Engineer: An aspartate ringed by polar light-chain side chains stands out at this site. It sits in a loop of our target, a putative thiamin/hydroxymethyl pyrimidine-binding YkoF protein from Piscirickettsiaceae.

The target sequence: MQVSLDISLYPLNADYAQAILSFISQIESEPGIEVVRNTLSTQVFGDFHQIMQLMTKEIAQVFSEQPESVFVLKLVGQNRAPV

The starting antibody Fv: VH: QVQLVQSGAEVKKPGSSVKVSCKASGGSISHAIVSWVRQAPGQGLEWMGWILPPVSLTNYAQKFQGRVIITADESSNTAYMELNSLKSEDTAVYYCAKRPLVVDDLGGRSFAPYLDIWGQGTMVTVSS VL: DIVLTQTPLSLPVSLGDQASISCRSSQSLLTKKGNTYLHWYLQKPGQSPKLLIYKVSNRASGVPDRFSGSGSGTDFTLKISRVEAEDLGVYFCSQEGEYFRTTFGAGTKLELK

Predicted starting complex, target first:
Amino acid sequence: MQVSLDISLYPLNADYAQAILSFISQIESEPGIEVVRNTLSTQVFGDFHQIMQLMTKEIAQVFSEQPESVFVLKLVGQNRAPV
Amino acid sequence: QVQLVQSGAEVKKPGSSVKVSCKASGGSISHAIVSWVRQAPGQGLEWMGWILPPVSLTNYAQKFQGRVIITADESSNTAYMELNSLKSEDTAVYYCAKRPLVVDDLGGRSFAPYLDIWGQGTMVTVSS
Amino acid sequence: DIVLTQTPLSLPVSLGDQASISCRSSQSLLTKKGNTYLHWYLQKPGQSPKLLIYKVSNRASGVPDRFSGSGSGTDFTLKISRVEAEDLGVYFCSQEGEYFRTTFGAGTKLELK
């Protein structure tokens, strides 16, 4: 099942300005998914179950270190990756 | 170029409510924290709370918890602060202020660590 | 909650004087990552507050270099090396905590003798 996910991270603590970079780095290491960085969000394309397992792991890591964080996730049931 | 324009002065009776609007122009409230700060006549600044509009997440100062409601309407680019059960000590100028989302050269994202753009203020007078 | 105590509450000056305003925090403002979110605002009569200094010592855009901020931990100072008429007004220190909870000092009125 192929999906598109748009992710925004809003740190509610000024010390966590760099949190998005660590998060993106972990996601970019995952084999078999495509990641596109934009100024305001990060887009991820690939298998639904693989992506959601990755999000569960990496979002939990962010919350364990930086509980003052807000994720906004937008999910589309098609792979809409730019060619 | 970013401006915050607030609604006009109001005179209220004790026990009533007031709702002050804060409309942004030249920039969006959708990627900012909108904060509310008041100043009683001849007094200092007092933070009341804020909203993160995309998720309607609010954080209120303990003093105002239960009396203040901060909301936002992204489609009109406007934030609102409602203060209930007004007392004479609520007589003050009420400011909105914007904390924008800032992106650094490395793609790091944070809200500005200070209140950047302030509205002109709205005088609310509570008198019997 | 963090309390910011400003001294003096009123500071009479002559134009050209050096001025110094203190802000003391009830607890250290040094974060685990080594940052300090202590800021200074100027409110001129009839105007909204305007940012002068952020993160202790960084001047906001358009702020003259006669303004300088310093300090660490609990003790902070705003200095004006040569007061001009446009500098008169009320100066507030502020701090940012977790979840962007903000507190302000009571203010220091800079006024002519």
């Amino acid at each position: 099942m192929q999906v598109s996910l748009d992710i925004s991270l809003y740190p509610l603590n000024a010390d966590y300005a760099q949190a998005i970079l660590s998060f993106i780095s972990q996601i970019e290491s995952e084999p078999g998914i495509e990641v596109v960085r934009n100024t305001l969000s990060t887009q991820v394309f690939g298998d639904f179950h693989q992506i959601m397992q990755l999000m569960t792991k990496e979002i939990a890591q962010v919350f364990s270190e930086q509980p003052e964080s807000v994720f906004v996730l937008k999910l589309v049931g098609q792979n809409r990756a730019p060619v | 170029q970013v401006q915050l324009v607030q609604s006009g002065a109001e005179v209220k009776k004790p026990g009533s409510s007031v709702k002050v609007s804060c409309k942004a122009s030249g920039g969006s409230i959708s990627h900012a924290i909108v904060s509310w700060v008041r100043q009683a006549p001849g007094q200092g600044l007092e933070w009341m709370g804020w909203i993160l509009p995309p998720v309607s997440l609010t954080n209120y100062a303990q003093k105002f918890q239960g009396r203040v409601i901060i909301t936002a309407d992204e489609s009109s680019n406007t934030a609102y602060m409602e203060l209930n059960s007004l007392k004479s000590e609520d007589t003050a100028v009420y400011y909105c202020a914007k904390r924008p989302l800032v992106v650094d050269d490395l793609g790091g994202r944070s809200f500005a660590p200070y209140l950047d753009i302030w509205g002109q203020g709205t005088m609310v007078t509570v008198s019997s | 909650d963090i309390v910011l105590t400003q001294t003096p509450l009123s500071l009479p000056v002559s134009l050209g004087d050096q001025a110094s305003i203190s802000c003391r925090s009830s607890q250290s403002l040094l974060t685990k990552k080594g940052n300090t979110y202590l800021h200074w605002y100027l409110q001129k009569p009839g105007q909204s507050p305007k940012l002068l200094i952020y993160k202790v010592s960084n001047r906001a855009s358009g702020v003259p270099d006669r303004f300088s901020g310093s300090g660490s931990g609990t003790d902070f100072t705003l200095k004006i090396s040569r007061v001009e008429a446009e500098d008169l007004g009320v100066y507030f220190c502020s701090q940012e905590g977790e979840y962007f909870r903000t507190t302000f000092g009571a203010g220091t009125k800079l006024e002519l003798k």

Analyst: That is D15. Numbering is sequential along each chain; H: and L: mark the antibody's heavy and light chains, and unprefixed residues are the target's. Every structure and every change in binding here is computed, not measured.

Engineer: What do H:L57I and L:F100W do in the first round?

Analyst: Predicted affinity is lower. H:I57 settles against V70, and L:W100 keeps the phenylalanine's contacts with L12, N13 and A14 while adding backbone hydrogen bonds. Elsewhere, H:L101 leaves Y10 and L:Y37 loses its bond to the D15 backbone, which may outweigh those gains.

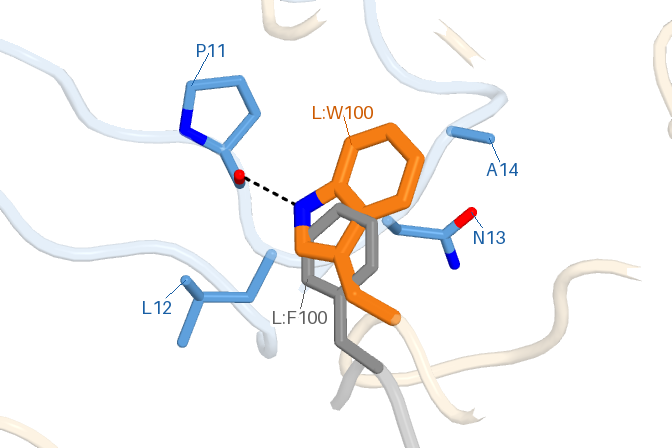
L:F100W beside P11 to A14, with the old side chain gray, the new one orange and target residues blue. The close-ups each come from a single predicted structure, whose polar contacts are dashed; some don't hold up in repeat predictions, and the text doesn't count them.

Engineer: How about H:R109L with L:Y37D?

Analyst: That is a far poorer predicted binder. In CDR-H3, leucine touches T39 and L40 but drops the arginine's backbone bonds to A17, N38, T39 and S41. In CDR-L1, a tyrosine bonded to A14 and D15 becomes a negative charge beside D15, so repulsion probably contributes.

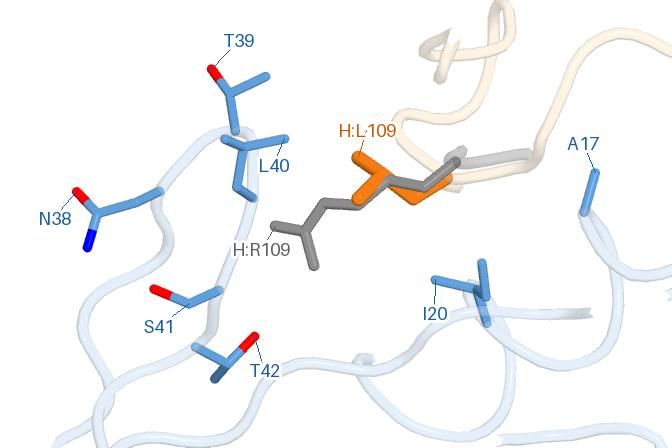
H:R109L near A17, I20 and N38 to T42.

Engineer: And L:T31Y with L:Y37H?

Analyst: Predicted affinity comes out lower. Both original hydroxyl-bearing residues hydrogen-bond to D15. L:Y31 only grazes it, and L:H37 rests against A14 and D15 without bonding. Losing both partners together may leave the carboxylate poorly satisfied.

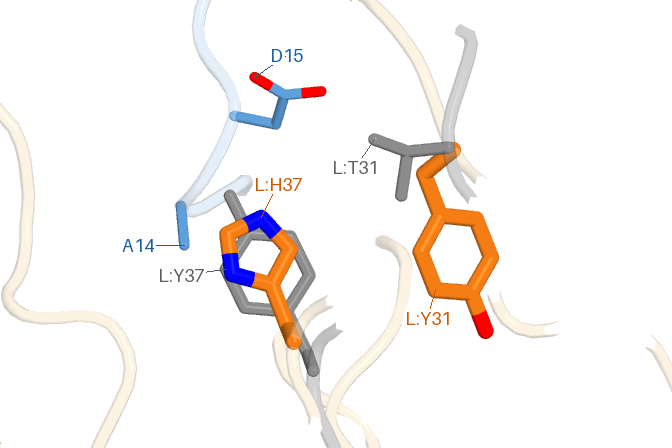
L:Y37H and L:T31Y beside A14 and D15.

Engineer: Next come L:K32M, L:N35L and L:Y99R.

Analyst: They make a poorer predicted binder. L:32 is peripheral either way, but L:L35 cannot supply the asparagine's hydrogen bond to D15. In CDR-L3, L:R99 keeps the backbone bond to L12 and the contact with E68, yet loses the ring's packing against L12. Either loss could matter.

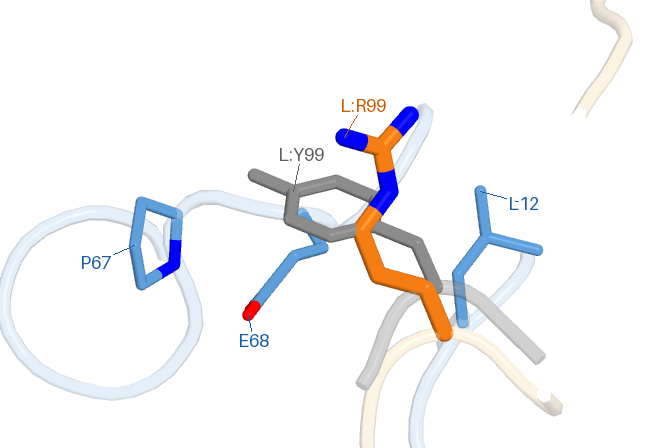
L:Y99R with L12, P67 and E68.

Engineer: What happens with H:H31W and H:G108V?

Analyst: Predicted affinity is about the same. In CDR-H1, tryptophan trades the histidine's Y10 hydrogen bond and L40 contact for packing against Y10 and V72. H:V108 reaches the helix residue I20, while H:L52 loses Y10. Gains and losses seem to cancel, so the start remains the working design.

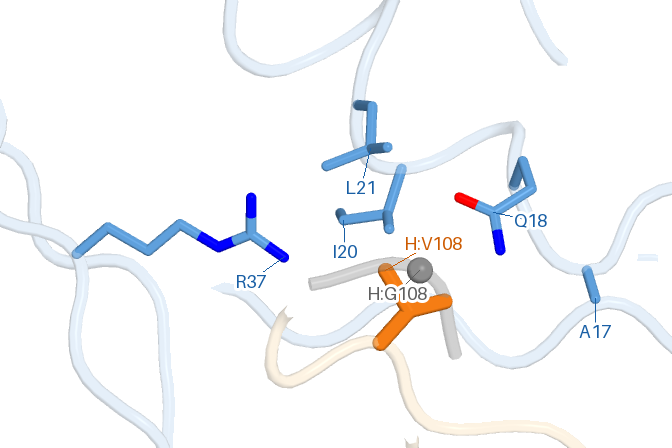
H:G108V near A17, Q18, I20, L21 and R37.

Engineer: What about H:V55P with L:Y99W?

Analyst: This is a better predicted binder, and it becomes the working design. In CDR-H2, proline extends the valine's V70 contact to V72 on the same strand. L:W99 preserves the tyrosine's contacts with L12 and E68, backbone bond included. Broader nonpolar coverage plausibly helps, though neither swap can claim the credit alone.

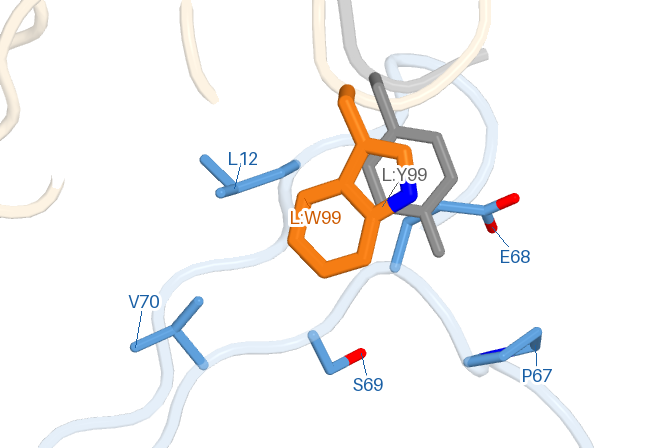
L:Y99W with L12 and P67 to V70.

Engineer: From there, H:P54A and L:E98K?

Analyst: Predicted affinity is higher, and both swaps carry forward. The glutamate at L:98 sits close to the equally negative E68, whereas lysine forms a salt bridge with it. Removing that repulsion is a likely benefit. H:54 still only brushes Y10, but its neighbour H:P55 now lies against that ring.

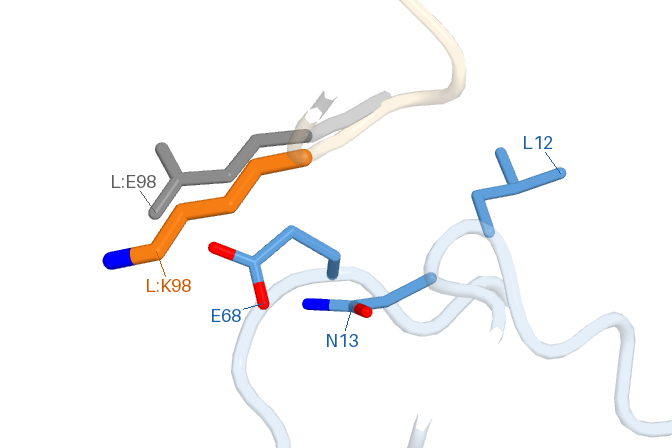
L:E98K near L12, N13 and E68.

Engineer: How do H:R109P and L:K33N fare?

Analyst: They leave predicted affinity essentially unchanged, so the working design stays. Proline retains L40 but gives up I20 and the arginine's hydrogen bonds, and the L:K98 salt bridge disappears. L:N33 adds bonds to D15 and the Y16 backbone, perhaps compensating.

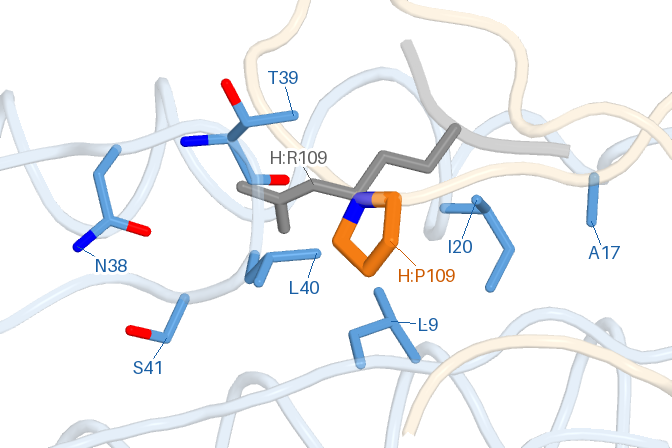
H:R109P among L9, A17, I20 and N38 to S41.

Engineer: And H:F111Y with L:Y37I?

Analyst: Predicted affinity holds about level, and neither is kept. H:Y111 loosens the phenylalanine's hold on Y10, P11 and L12, while L:I37 keeps only the A14 contact. New packing by H:I33, H:P113 and L:K33 may offset this. The L:Y37 hydrogen bonds therefore look dispensable in some settings.

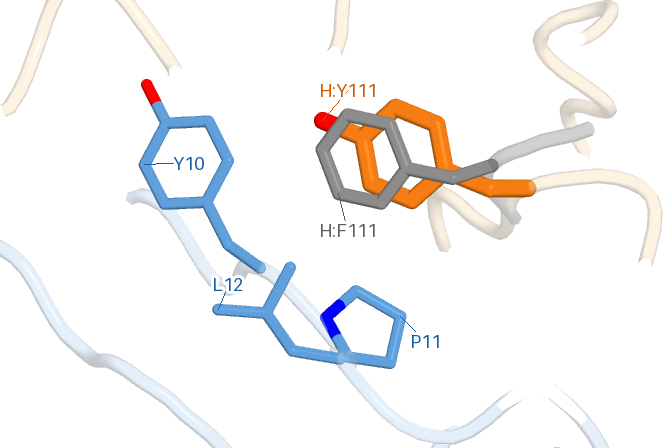
H:F111Y beside Y10, P11 and L12.

Engineer: What follows from H:L52Q and H:G107L?

Analyst: A much poorer predicted binder. Where glycine only skims the helix, H:L107 reaches I7, I20, F23 and I24 and makes backbone bonds, but the binding pose shifts. H:Q52 still meets Y10, now with a polar side chain, while H:H31 loses its packing with Y10 and L40, and H:F111 leaves P11. The new contacts seem to come at the expense of the existing fit.

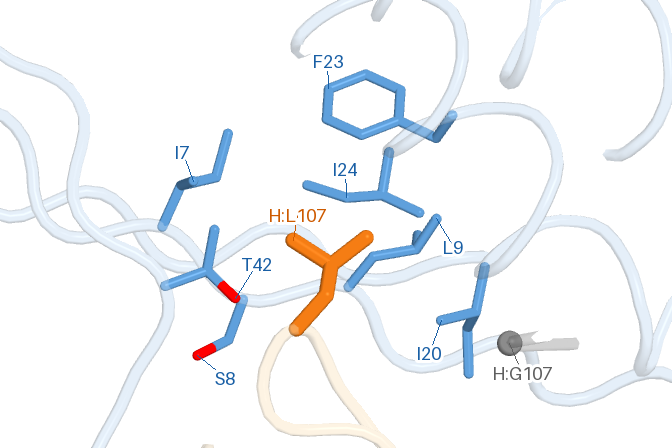
H:G107L near I7, L9, I20, F23 and I24, with the old binder laid onto the new pose.

Engineer: Suppose we take H:L52G and H:L57K.

Analyst: Predicted affinity is far lower. Glycine removes the leucine's contact with Y10, and H:H31 and H:P55 lose their packing there too. H:K57 gains L12, but brings a charge to a nonpolar patch. Both replacements of H:L52 accompany large drops, suggesting that it supports the cluster around Y10.

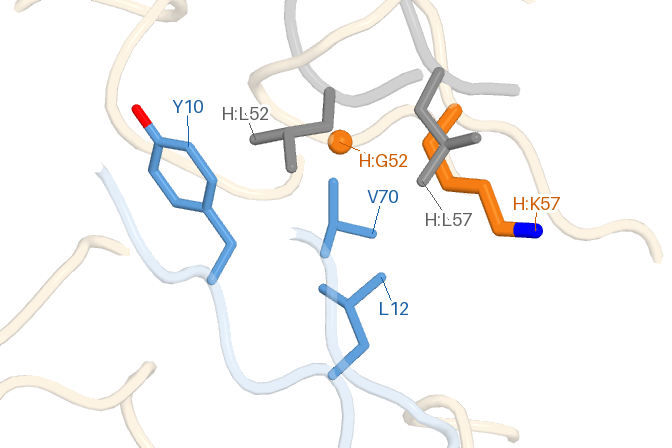
H:L57K and H:L52G with Y10, L12 and V70.

Engineer: What about H:W50K and L:K33Y?

Analyst: The result is a far poorer predicted binder. The broad tryptophan ring in CDR-H2 covers L12, which lysine hardly reaches, and packing around Y10 and P11 also thins. L:Y33 keeps the D15 contact and adds a backbone bond, so the lost hydrophobic cover is the likelier cause.

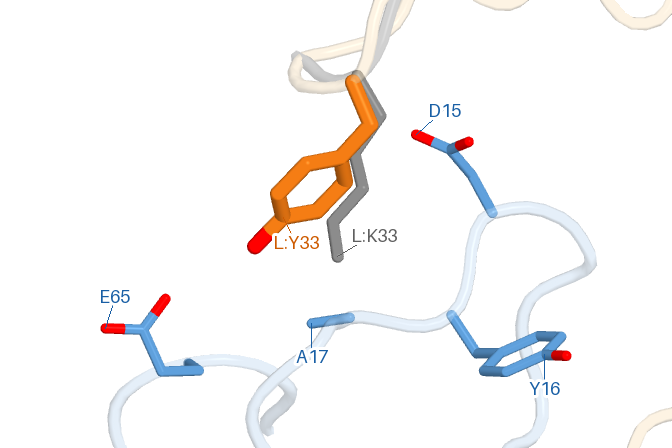
L:K33Y near D15, Y16, A17 and E65.

Engineer: Now H:D105F, H:G108Y and H:R109P together?

Analyst: Predicted affinity is higher, and all three join the working design. H:Y108 fills space that glycine leaves open against Y16, I20 and L21, and bonds to the A17 backbone. Proline exchanges the arginine's hydrogen bonds for packing against L9 and P11. H:105 makes no lasting contact before or after. Since the proline brings no gain alongside L:K33N, it may depend on the neighbouring tyrosine.

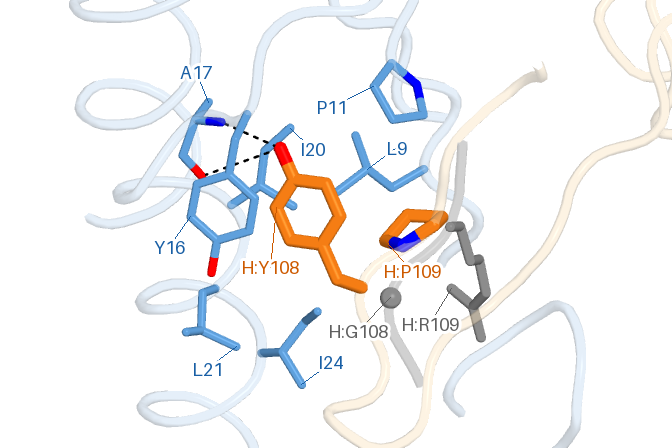
H:R109P and H:G108Y among L9, P11, Y16, A17, I20, L21 and I24.

Engineer: And H:G107D with H:P109R?

Analyst: Predicted affinity is lower. The arginine bonds to the backbone from N38 to L40, but the proline's L9 and P11 contacts go, as does the H:Y108 bond to A17. H:D107 only grazes R37, much as glycine does. This fits the idea that H:Y108 and H:P109 cooperate, although the aspartate may also interfere.

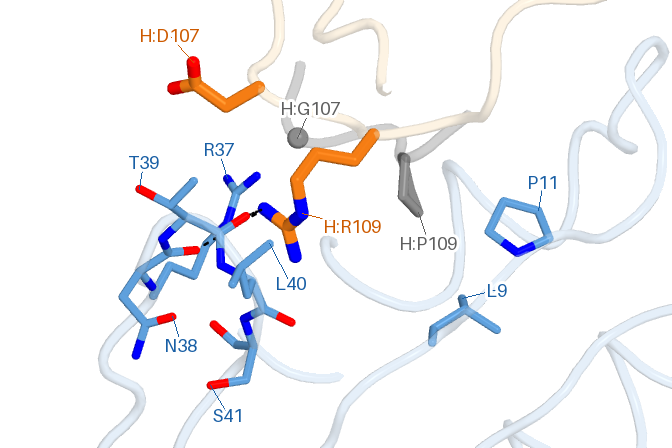
H:P109R and H:G107D near L9, P11 and R37 to S41.

Engineer: How do H:V103G and L:F100Y compare with the working design?

Analyst: They give a poorer predicted binder. Glycine loses a faint contact with T39, and L:Y100 keeps L12 and A14 but not N13. Packing by H:I33, H:L101 and H:Y108 also recedes. The direct changes are small, so a more flexible CDR-H3 is one possible explanation.

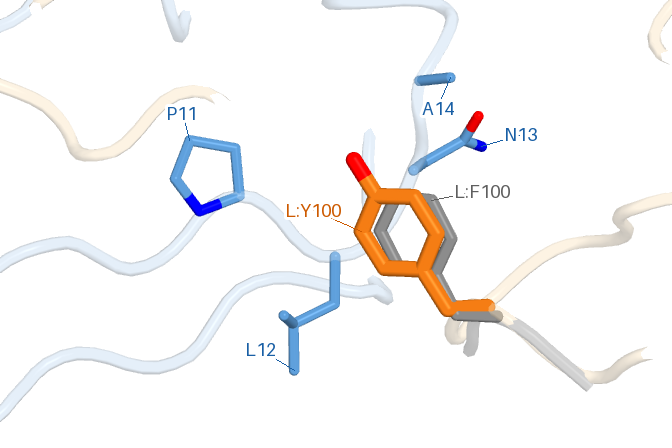
L:F100Y beside P11 to A14.

Engineer: What do H:F111H and L:K32Y do?

Analyst: Predicted affinity ends up lower. The smaller, more polar histidine leaves Y10, P11 and L12 and just brushes Y16, while H:Y108 loses Y16 and its A17 bond. L:Y32 adds only a faint D15 contact, so the missing phenyl ring probably matters more.

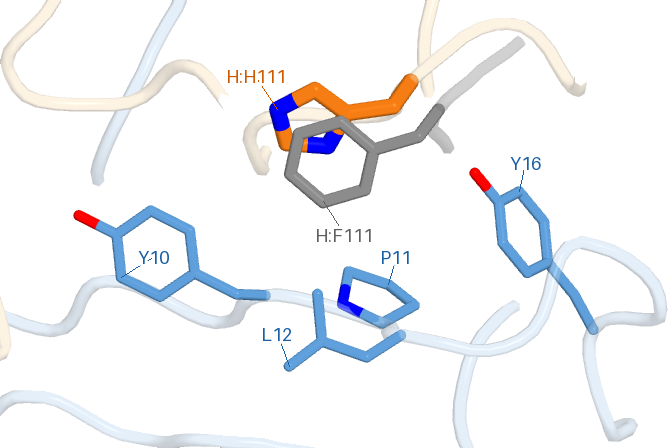
H:F111H with Y10, P11, L12 and Y16.

Engineer: Which design is best overall?

Analyst: The one carrying H:P54A, H:V55P, H:D105F, H:G108Y, H:R109P, L:E98K and L:Y99W. It is a far better predicted binder than the start, with a confidently modelled interface.

Its sequence: VH: QVQLVQSGAEVKKPGSSVKVSCKASGGSISHAIVSWVRQAPGQGLEWMGWILPAPSLTNYAQKFQGRVIITADESSNTAYMELNSLKSEDTAVYYCAKRPLVVDFLGYPSFAPYLDIWGQGTMVTVSS VL: DIVLTQTPLSLPVSLGDQASISCRSSQSLLTKKGNTYLHWYLQKPGQSPKLLIYKVSNRASGVPDRFSGSGSGTDFTLKISRVEAEDLGVYFCSQEGKWFRTTFGAGTKLELK

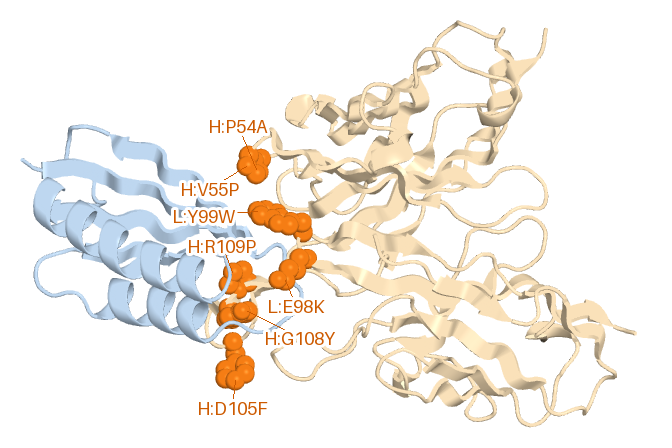
The whole final complex, with the target pale blue, the binder pale orange and side chains that differ from the start as orange spheres.

Engineer: So what does this target want from a binder?

Analyst: The predictions favor nonpolar and aromatic cover over Y10, P11 and L12, from H:W50, H:L52, H:P55, H:F111, L:W99 and L:F100. They favor tyrosine at H:108 against I20 and L21, with proline beside it at H:109. D15 suits hydrogen-bond donors at L:31, L:35 and L:37, though isoleucine at L:37 is tolerated in one pairing. Near E68, lysine is preferred to glutamate, even though its salt bridge comes and goes.

Because the swaps come in groups, these preferences remain inferences. The predictions argue against negative charge beside D15 or E68, against smaller or more polar replacements for H:W50 and H:L52, against histidine at H:111, and against bulk at H:107 that may displace the pose.